# Reading the interface between a minibinder and CyaY

The starting design is an 89-residue minibinder that lays two helices across the strands and loops of the iron donor protein CyaY from Psittacicella.

Target sequence: MTIDTARYLQEIDRVWNEITETLEDNDIDVDSYVIGSVFTIEAADKSQVIINRQEPKHELWLASTAGASHFAYDPEKDDWINTADNQTSFWYLLDIALNAIGVEKLFTNKY

Starting binder: MSIEGMTPEERRESLRRFLEEQMEMRKMKQERLEELIEEFEEFRENPPPPGEDPEERRREMREEIMEMREDILANLKIILIIIKYLLEQ

Structure prediction before any mutation:
């Protein structure tokens, strides 16, 4: 089922909060911040993971040196699912992107 | 069995496509910014009749313009970062 924009934005906010809280709770040595539609995670060596919302498409986009992917929210799974394969969780690919900037896996409980 | 990471060719292709998509989104946001500026100027020249708070509406419009400018700059930074990643591939 598709979701409306209000629900989409609510689910995006849950992603932003979950990432921020997990980074803080684990004392990860990165800076994270949101400017406009873009959530950035920056390591000390300036390598980055980029996450941005794409409201017109109701999508969540992820990019890093490990590549880039797009996700749509699946309310039955309560998860963001890769639009290319309709299977892979955002949280799985986020862990791969974070590992590429030297951060341990943080989200295995989500996939 | 889960999805594994991308091959080097898949990474480059995904980043190239992502770059093109971000450039298109920046173009669309720039067009929207121009519309917001025109709407603001029209509102300033033709304020609504009494009974509304025109200063509050002007403040809201200025904030929307500033937020769009910030978002466009954030997307430009993404574009530059992705170009850097592609050059490093």
């Amino acid at each position: 089922m598709t979701i409306d924009t209000a629900r989409y934005l609510q689910e995006i906010d849950r992603v932003w909060n979950e990432i921020t809280e997990t980074l803080e709770d684990n004392d990860i040595d990165v800076d994270s911040y949101v400017i406009g539609s873009v959530f950035t995670i920056e390591a000390a060596d300036k390598s980055q993971v980029i996450i941005n919302r794409q409201e017109p498409k109701h999508e969540l986009w992820l990019a890093s040196t490990a590549g880039a992917s797009h996700f749509a929210y699946d309310p039955e799974k309560d998860d963001w699912i890769n639009t290319a394969d309709n299977q892979t969780s955002f949280w799985y690919l986020l862990d791969i992107a974070l590992n590429a900037i030297g951060v341990e896996k943080l989200f295995t409980n989500k996939y | 069995m889960s999805i594994e990471g991308m091959t080097p060719e898949e990474r480059r292709e995904s980043l190239r496509r992502f770059l093109e998509e971000q450039m298109e989104m920046r173009k669309m946001k720039q067009e929207r910014l121009e519309e917001l500026i025109e709407e603001f100027e029209e509102f300033r020249e033709n304020p609504p009749p009494p009974g509304e708070d025109p200063e509050e509406r002007r403040r809201e419009m200025r904030e929307e313009i500033m937020e769009m400018r910030e978002d466009i700059l954030a997307n430009l930074k993404i574009i530059l970062i992705i170009i850097k990643y592609l050059l490093e591939q």

On the binder's first helix, R11, S14 and L15 meet the target stretch from T65 to A68, while F18, E21 and Q22 gather around the target's W61. On the second helix, D71 hydrogen-bonds to the target's S37, A74 and I78 cover a nonpolar patch around the target's V38, and Y85 reaches the target's Q48, S64 and T65.

Every structure and binding outcome here is computed, and none has been measured. All mutations are in the binder, and each variant is built on and compared with the running best, initially the starting design.

## 1. L15T/E70D/I78L

True or false: L15T/E70D/I78L would boost predicted affinity?

False; predicted affinity falls sharply. The variant has no reliable pose, so its contacts cannot be read. In the starting binder, L15 rests on the target's G67, E70 grazes I35, and I78 covers V38, I50 and N52. Reshaping these side chains may spoil the fit, but no single mutation can be blamed.

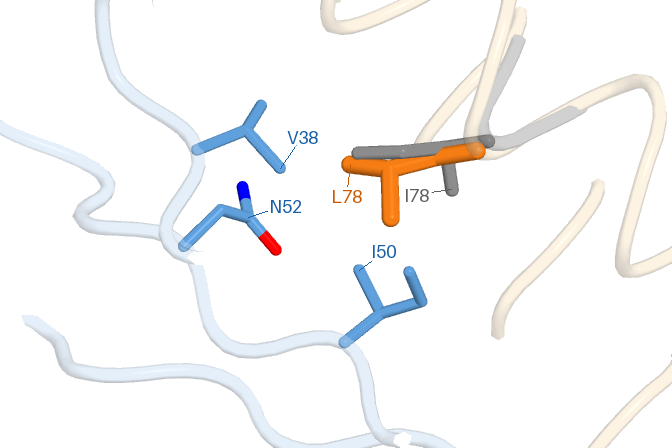
I78L near the target's V38, I50 and N52, with the variant laid onto the earlier pose; close-ups show old side chains in gray, new ones in orange and target residues in blue. Throughout, dashed lines are the polar contacts of just the one model drawn; the text goes by what most predictions agree on, which may be fewer bonds.

## 2. R11K/L15Y/A74K

Is R11K/L15Y/A74K favourable or unfavourable for predicted binding?

Neither; it looks neutral. K11 hydrogen-bonds to the target's T65 backbone, Y15 adds backbone bonds along the same loop, and K74 reaches the target's T40. Meanwhile, the binder's E21 trades its bond to H70 for a salt bridge with K57, and Y85 loses its bond to Q48. New polar contacts must displace water, which may explain the lack of gain.

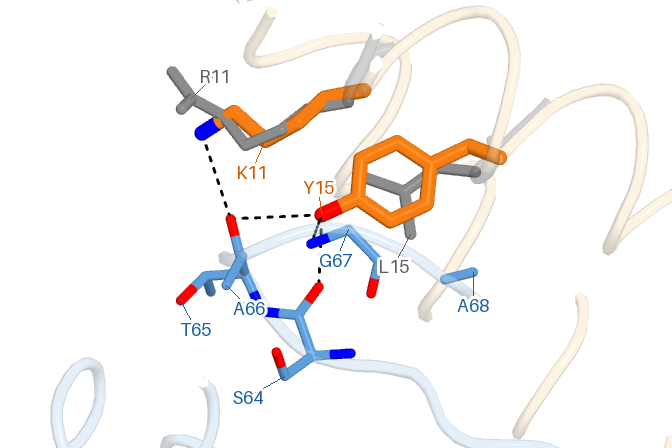
L15Y and R11K beside target residues S64 to A68.

## 3. E21H/Q22E/I81A

Does E21H/Q22E/I81A strengthen or weaken the modelled complex?

It weakens it greatly. H21 bonds to the target's Q54 in place of H70. E22 still bonds to the target's N52 but leaves W61, and the small A81 hardly reaches Q48. The binder's D71 also lets go of S37. Thinner packing and a new charge within the interface are both plausible causes.

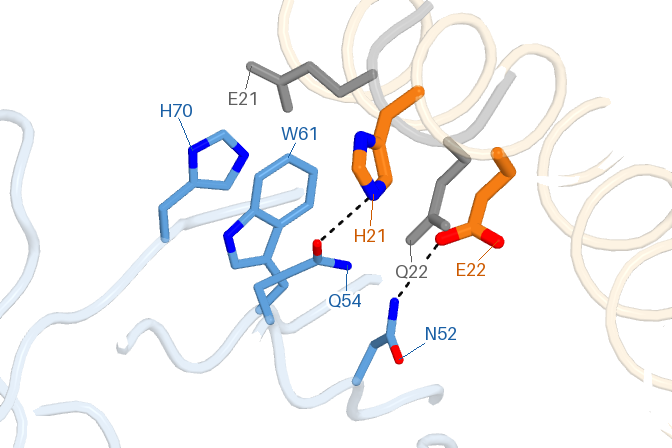
E21H and Q22E with the target's N52, Q54, W61 and H70.

## 4. M6L/F18Y/K29T

Weaker or stronger in the prediction: the binder with M6L/F18Y/K29T?

Much weaker. Y18 gains a hydrogen bond to the target's N52 and loses contact with H70, while the binder's Q22 loses its own bond to N52. Neither T29 nor D71 holds the target's S37, and position 6 remains peripheral. The tyrosine hydroxyl may displace Q22, though this variant cannot isolate that effect.

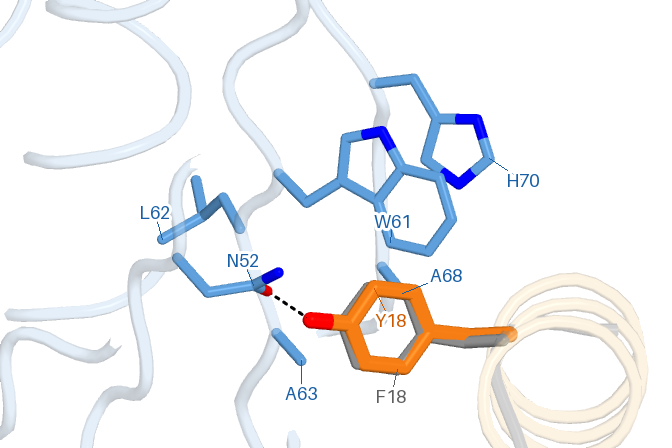
F18Y among the target's N52, W61, A63 and H70.

## 5. E88Q

Is predicted binding diminished in the E88Q variant?

No, it is about the same. The binder's residue 88 only brushes the target's T65, whether it is glutamate or glutamine, so its charge appears to matter little.

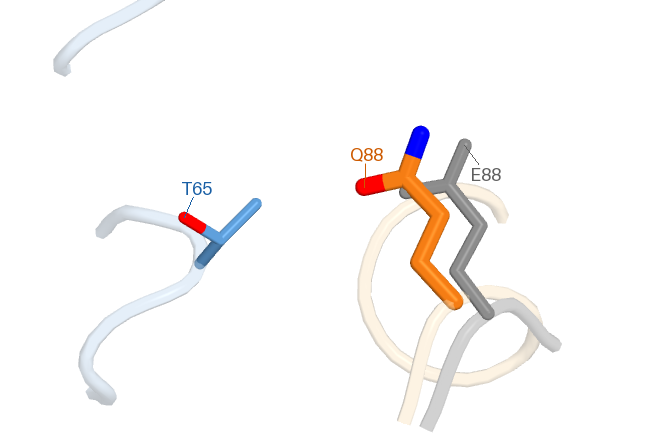
E88Q near the target's T65.

## 6. S2I/F18S/K29S

Before S2I/F18S/K29S goes on an order sheet, is it expected to hurt binding?

No, it is essentially neutral. Position 2 stays clear of the target, and S29 gives up the lysine's bond to the target's S37. S18 replaces broad aromatic packing around the target's W61 with a hydrogen bond to H70. The binder's E21 gains a salt bridge to K57, which might compensate, although it also approaches the target's like-charged E59.

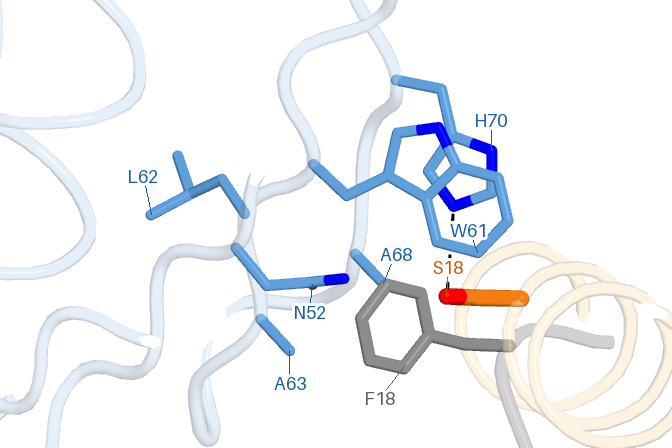
F18S beside the target's W61, A63, A68 and H70.

## 7. Q89N

True or false: Q89N would raise predicted affinity?

False; predicted affinity stays level. The binder's last residue only skims the target's T65, so little is lost when the shorter asparagine makes no lasting contact.

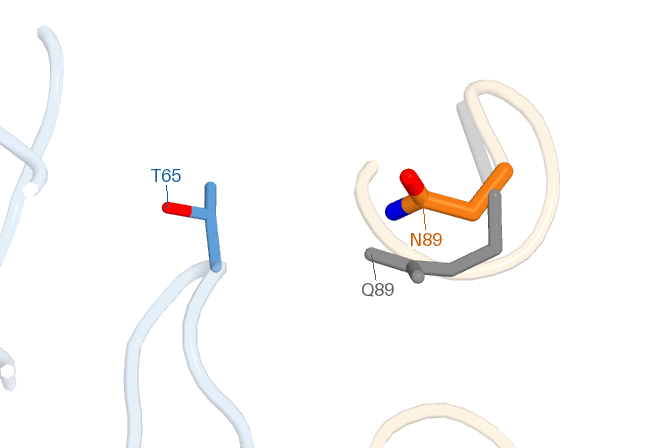
Q89N near the target's T65.

## 8. Q22A

Is Q22A favourable or unfavourable for modelled binding?

Strongly unfavourable. The binder's Q22 hydrogen-bonds to the target's N52 and lies against W61. Alanine cannot form that bond and scarcely reaches the ring. Since this is the only mutation, it is good evidence that the site favors glutamine's combination of length and a polar tip.

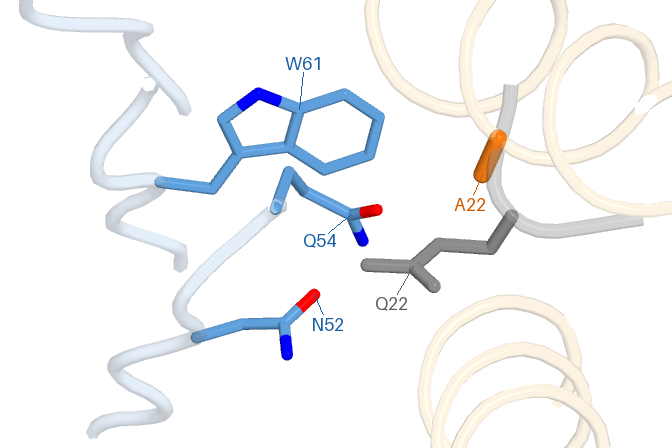
Q22A with the target's N52, Q54 and W61.

## 9. I3M/M68Q/Y85M

Does I3M/M68Q/Y85M strengthen or weaken the predicted complex?

It strengthens it, and this variant becomes the running best. M3 reaches the target's T88 and Y92, bonding to Y92 through its own backbone, where I3 made no lasting contact. M85 gives up the tyrosine's bond to the target's Q48 but adds A63 to its packing on S64 and T65. The binder's F18 picks up L62, and position 68 stays off the interface. Flexible methionines may settle better against these surfaces, but the credit belongs to the whole set.

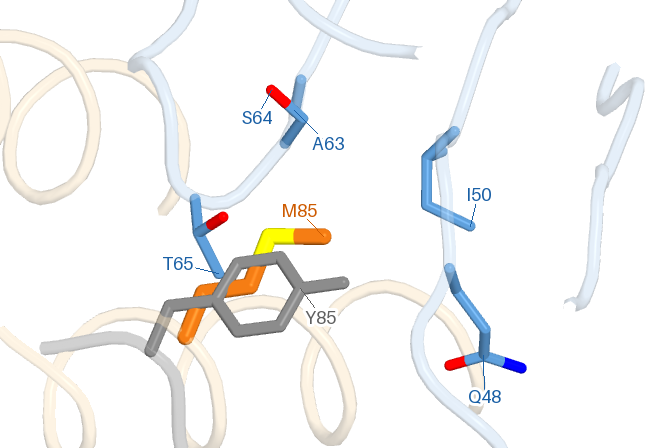
Y85M with the target's Q48, I50, A63, S64 and T65.

## 10. E4A

Weaker or stronger, as modelled: the binder with E4A?

Neither. The binder's E4 only grazes the target's Y92, and alanine leaves it. The binder's M3 loses its backbone bond to Y92 while E70 gains packing on I35, so that bond seems dispensable.

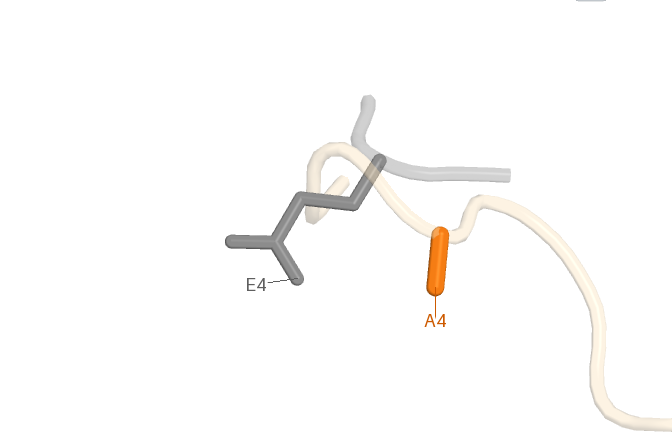
E4A, with the old binder laid onto the new pose and no target residue close enough to draw.

## 11. R11K/E21Q/A74W

Is predicted binding diminished in the R11K/E21Q/A74W variant?

Yes, it is diminished. K11 and Q21 keep their predecessors' contacts, and W74 adds the target's Y33 to I35 and V38. However, the binder's Q22 leaves W61, D71 leaves G36 and F18 leaves L62. The rigid, bulky indole may shift the helices in a way that the flexible lysine tried earlier does not, though the lost charge at position 21 could also matter.

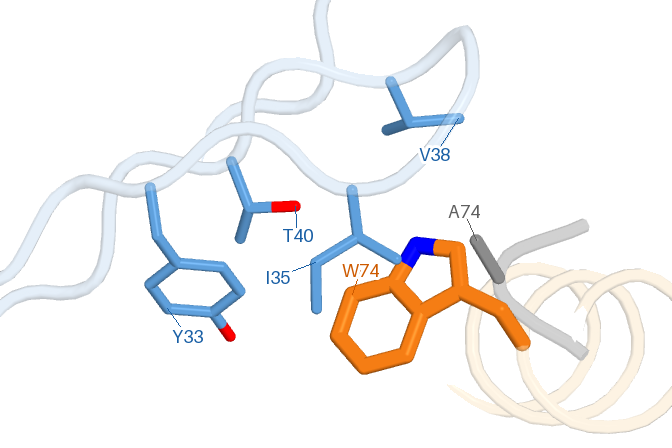
A74W with the target's Y33, I35, V38 and T40.

## 12. K29M

Before anyone orders K29M, is it expected to hurt binding?

Yes, predicted binding suffers. In the running best, K29 only brushes the target's S37, and M29 makes no lasting contact. Farther away, the binder's Q22 loses N52 and W61, and F18 loses L62. The cost may be indirect, since the variant carrying K29S also gave up this lysine and held level. The contacts do not show why methionine disturbs Q22.

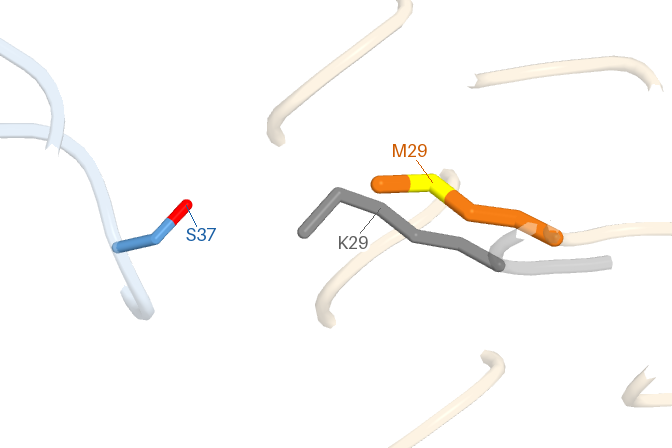
K29M near the target's S37.

## 13. R11E/M25F/K29E

True or false: R11E/M25F/K29E would boost predicted affinity?

False; predicted affinity goes down. E11 still lies against the target's A66 and G67. F25 keeps the target's Q54 but exchanges W61 for P56, and E29 is out of contact. The binder's D71 loses G36 and the S37 backbone. That loosening may contribute, but the charge reversals and the new ring cannot be judged separately.

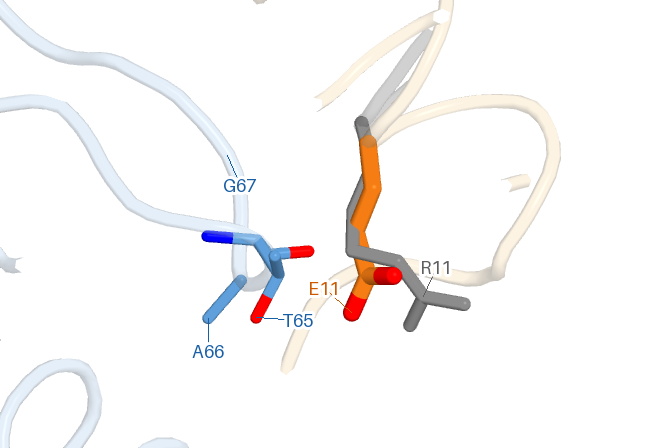
R11E beside the target's T65, A66 and G67.

## 14. E4L/K29L/E70N

Is E4L/K29L/E70N favourable or unfavourable for predicted binding?

Unfavourable. L4 finds a nonpolar partner in the target's I96, but L29 and N70 lose the light contacts with the target's S37 and I35. The binder's D71 also loses G36 and its bond to the S37 side chain. Extra packing at the edge apparently fails to make up for the other changes.

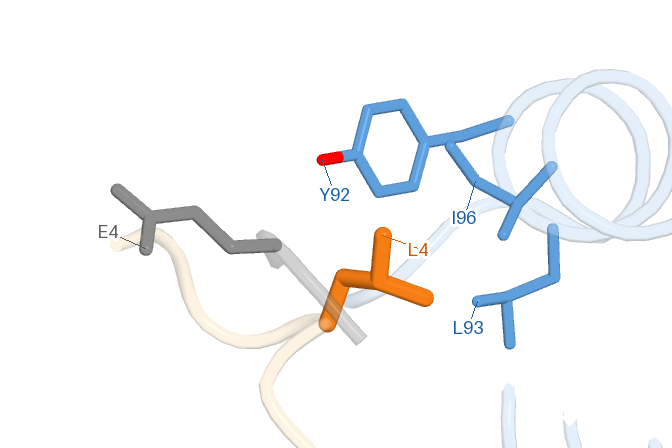
E4L with the target's Y92, L93 and I96.

## 15. F18M/K29E/M85I

Does F18M/K29E/M85I strengthen or weaken the modelled complex?

It does neither. M18 still covers the target's W61, A68 and H70, exchanging L62 and A63 for S69. I85 keeps the target's S64 and T65 but loses A63, and E29 makes no lasting contact. The binder's D71 loosens its hold on G36 and S37, perhaps offset by Q22 gaining a bond to Q54 and L15 reaching A68. Again, position 18 manages without a ring.

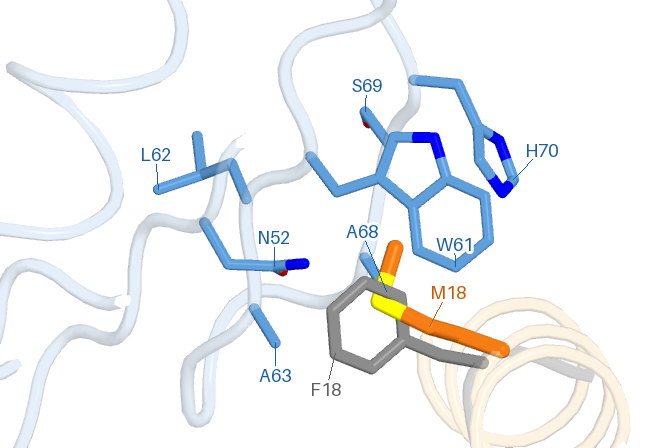
F18M among the target's W61, A68, S69 and H70.

## 16. D71N

Weaker or stronger in the prediction: the binder with D71N?

Weaker. The binder's D71 sits against the target's G36 and hydrogen-bonds to the backbone and side chain of S37. Asparagine is almost the same size, yet keeps none of this, and the binder's Q22 also loses N52 and W61. A carboxylate accepts hydrogen bonds well from backbone NH and hydroxyl groups, which probably suits this loop better than a neutral amide does.

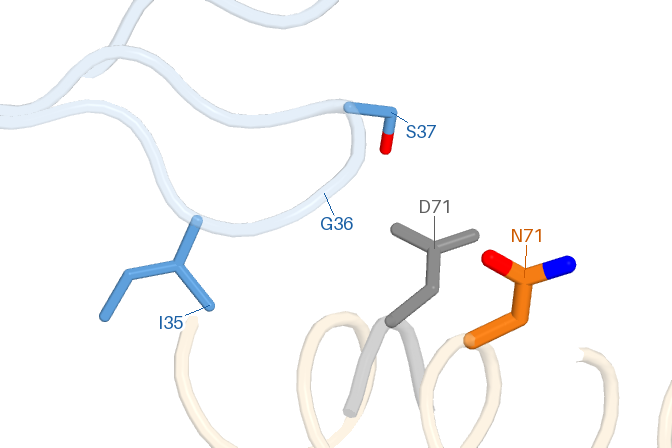
D71N beside the target's I35, G36 and S37.

## 17. S14E

Is predicted binding diminished in the S14E variant?

Yes, diminished. E14 keeps the serine's hydrogen bond to the target's A68 backbone but no longer packs against that residue. The binder's R11 loses G67 and M85 loses A63, while M3 gains L93 and drops its bond to Y92. A long, charged side chain may fit poorly so close to the target's backbone.

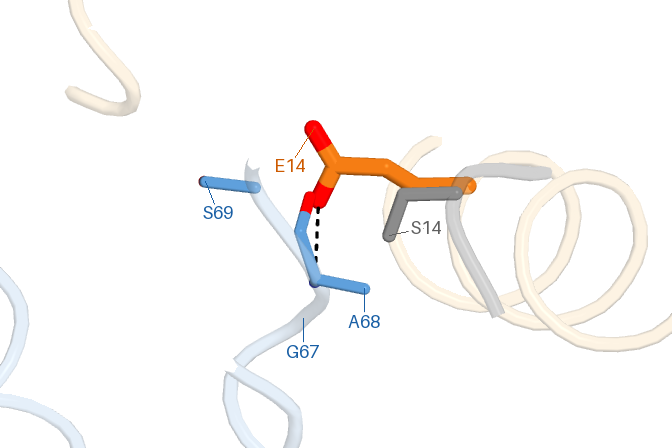
S14E with the target's G67, A68 and S69.

## 18. S14N

Before S14N goes on an order sheet, is it expected to hurt binding?

No, it is predicted to help, and this variant becomes the running best. N14 also bonds to the target's A68 backbone without the serine's packing. The binder's Q22 gains a bond to Q54 and E70 packs against I35, while F18 loses L62. As with glutamate, the R11 contact with G67 and the M3 bond to Y92 disappear, so those losses are unlikely to explain the previous result. A compact, neutral amide seems to suit this spot better.

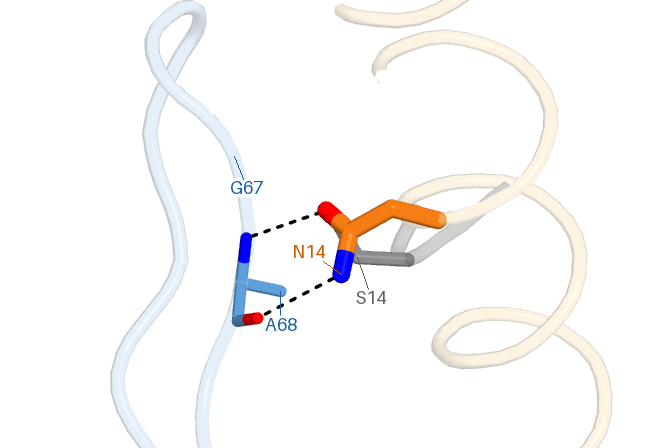
S14N beside the target's G67 and A68.

## 19. M6H/N14F/M25H

True or false: M6H/N14F/M25H would increase predicted affinity?

False; predicted affinity drops steeply, and the variant cannot be placed reliably on the target. In the running best, M6 skims the target's A66 and G67, N14 bonds to A68, and M25 covers Q54, P56 and W61. Phenylalanine's side chain cannot make that bond, and histidine is stiffer and more polar than methionine, but without a pose the cause remains uncertain.

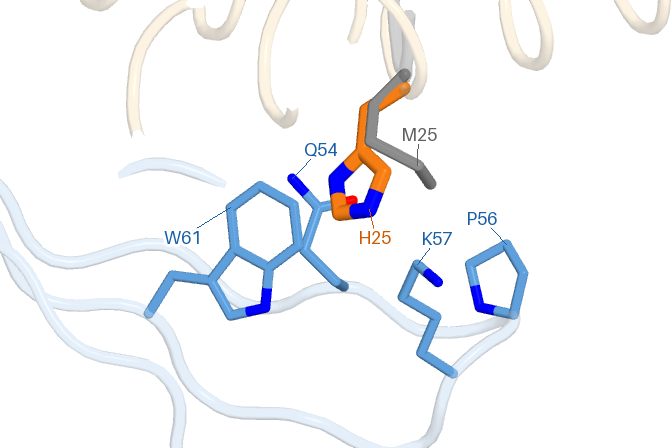
M25H near the target's Q54, P56, K57 and W61, with the variant laid onto the earlier pose.

## The best design

The overall best is variant 18, which carries I3M/S14N/M68Q/Y85M. It is predicted to bind far better than the starting design, and its interface is modelled with confidence.

Final binder: MSMEGMTPEERRENLRRFLEEQMEMRKMKQERLEELIEEFEEFRENPPPPGEDPEERRREMREEIMEQREDILANLKIILIIIKMLLEQ

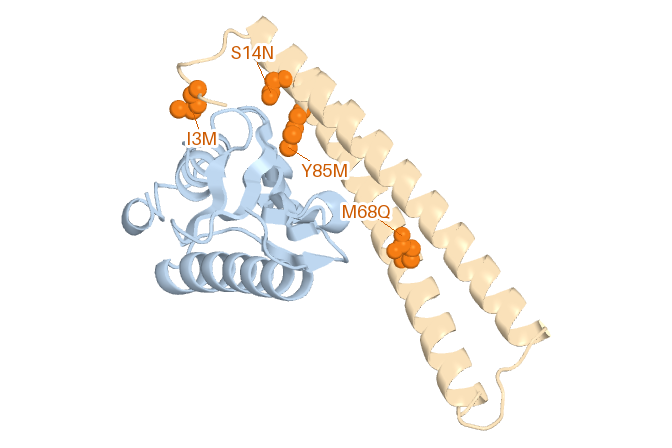
The final complex, with the target in pale blue, the binder in pale orange and side chains that differ from the start as orange spheres.

## What does this target want from a binder?

The predictions favor three polar anchors on the binder, each supported by a single mutation: glutamine at 22, reaching the target's N52 and Q54 across W61; aspartate at 71, holding the target's G36–S37 loop; and a compact, neutral asparagine at 14, bonding to the target's A68 backbone.

Around these, they favor nonpolar packing, though the evidence comes from combined mutations. The best binder places F18 and M25 against the target's W61, I78 and I81 against I50, and M85 against A63 to T65. Methionine at 85 arrives together with M3 and Q68, so its own share is unknown. Position 18 accepts serine or methionine in the combinations tried, and the changes at 88 and 89 matter little.

The predictions argue against Q22A, D71N, S14E and K29M, and less directly against tyrosine at 18 or tryptophan at 74. They give little reward for a new contact that comes at the expense of the binder's Q22 or D71.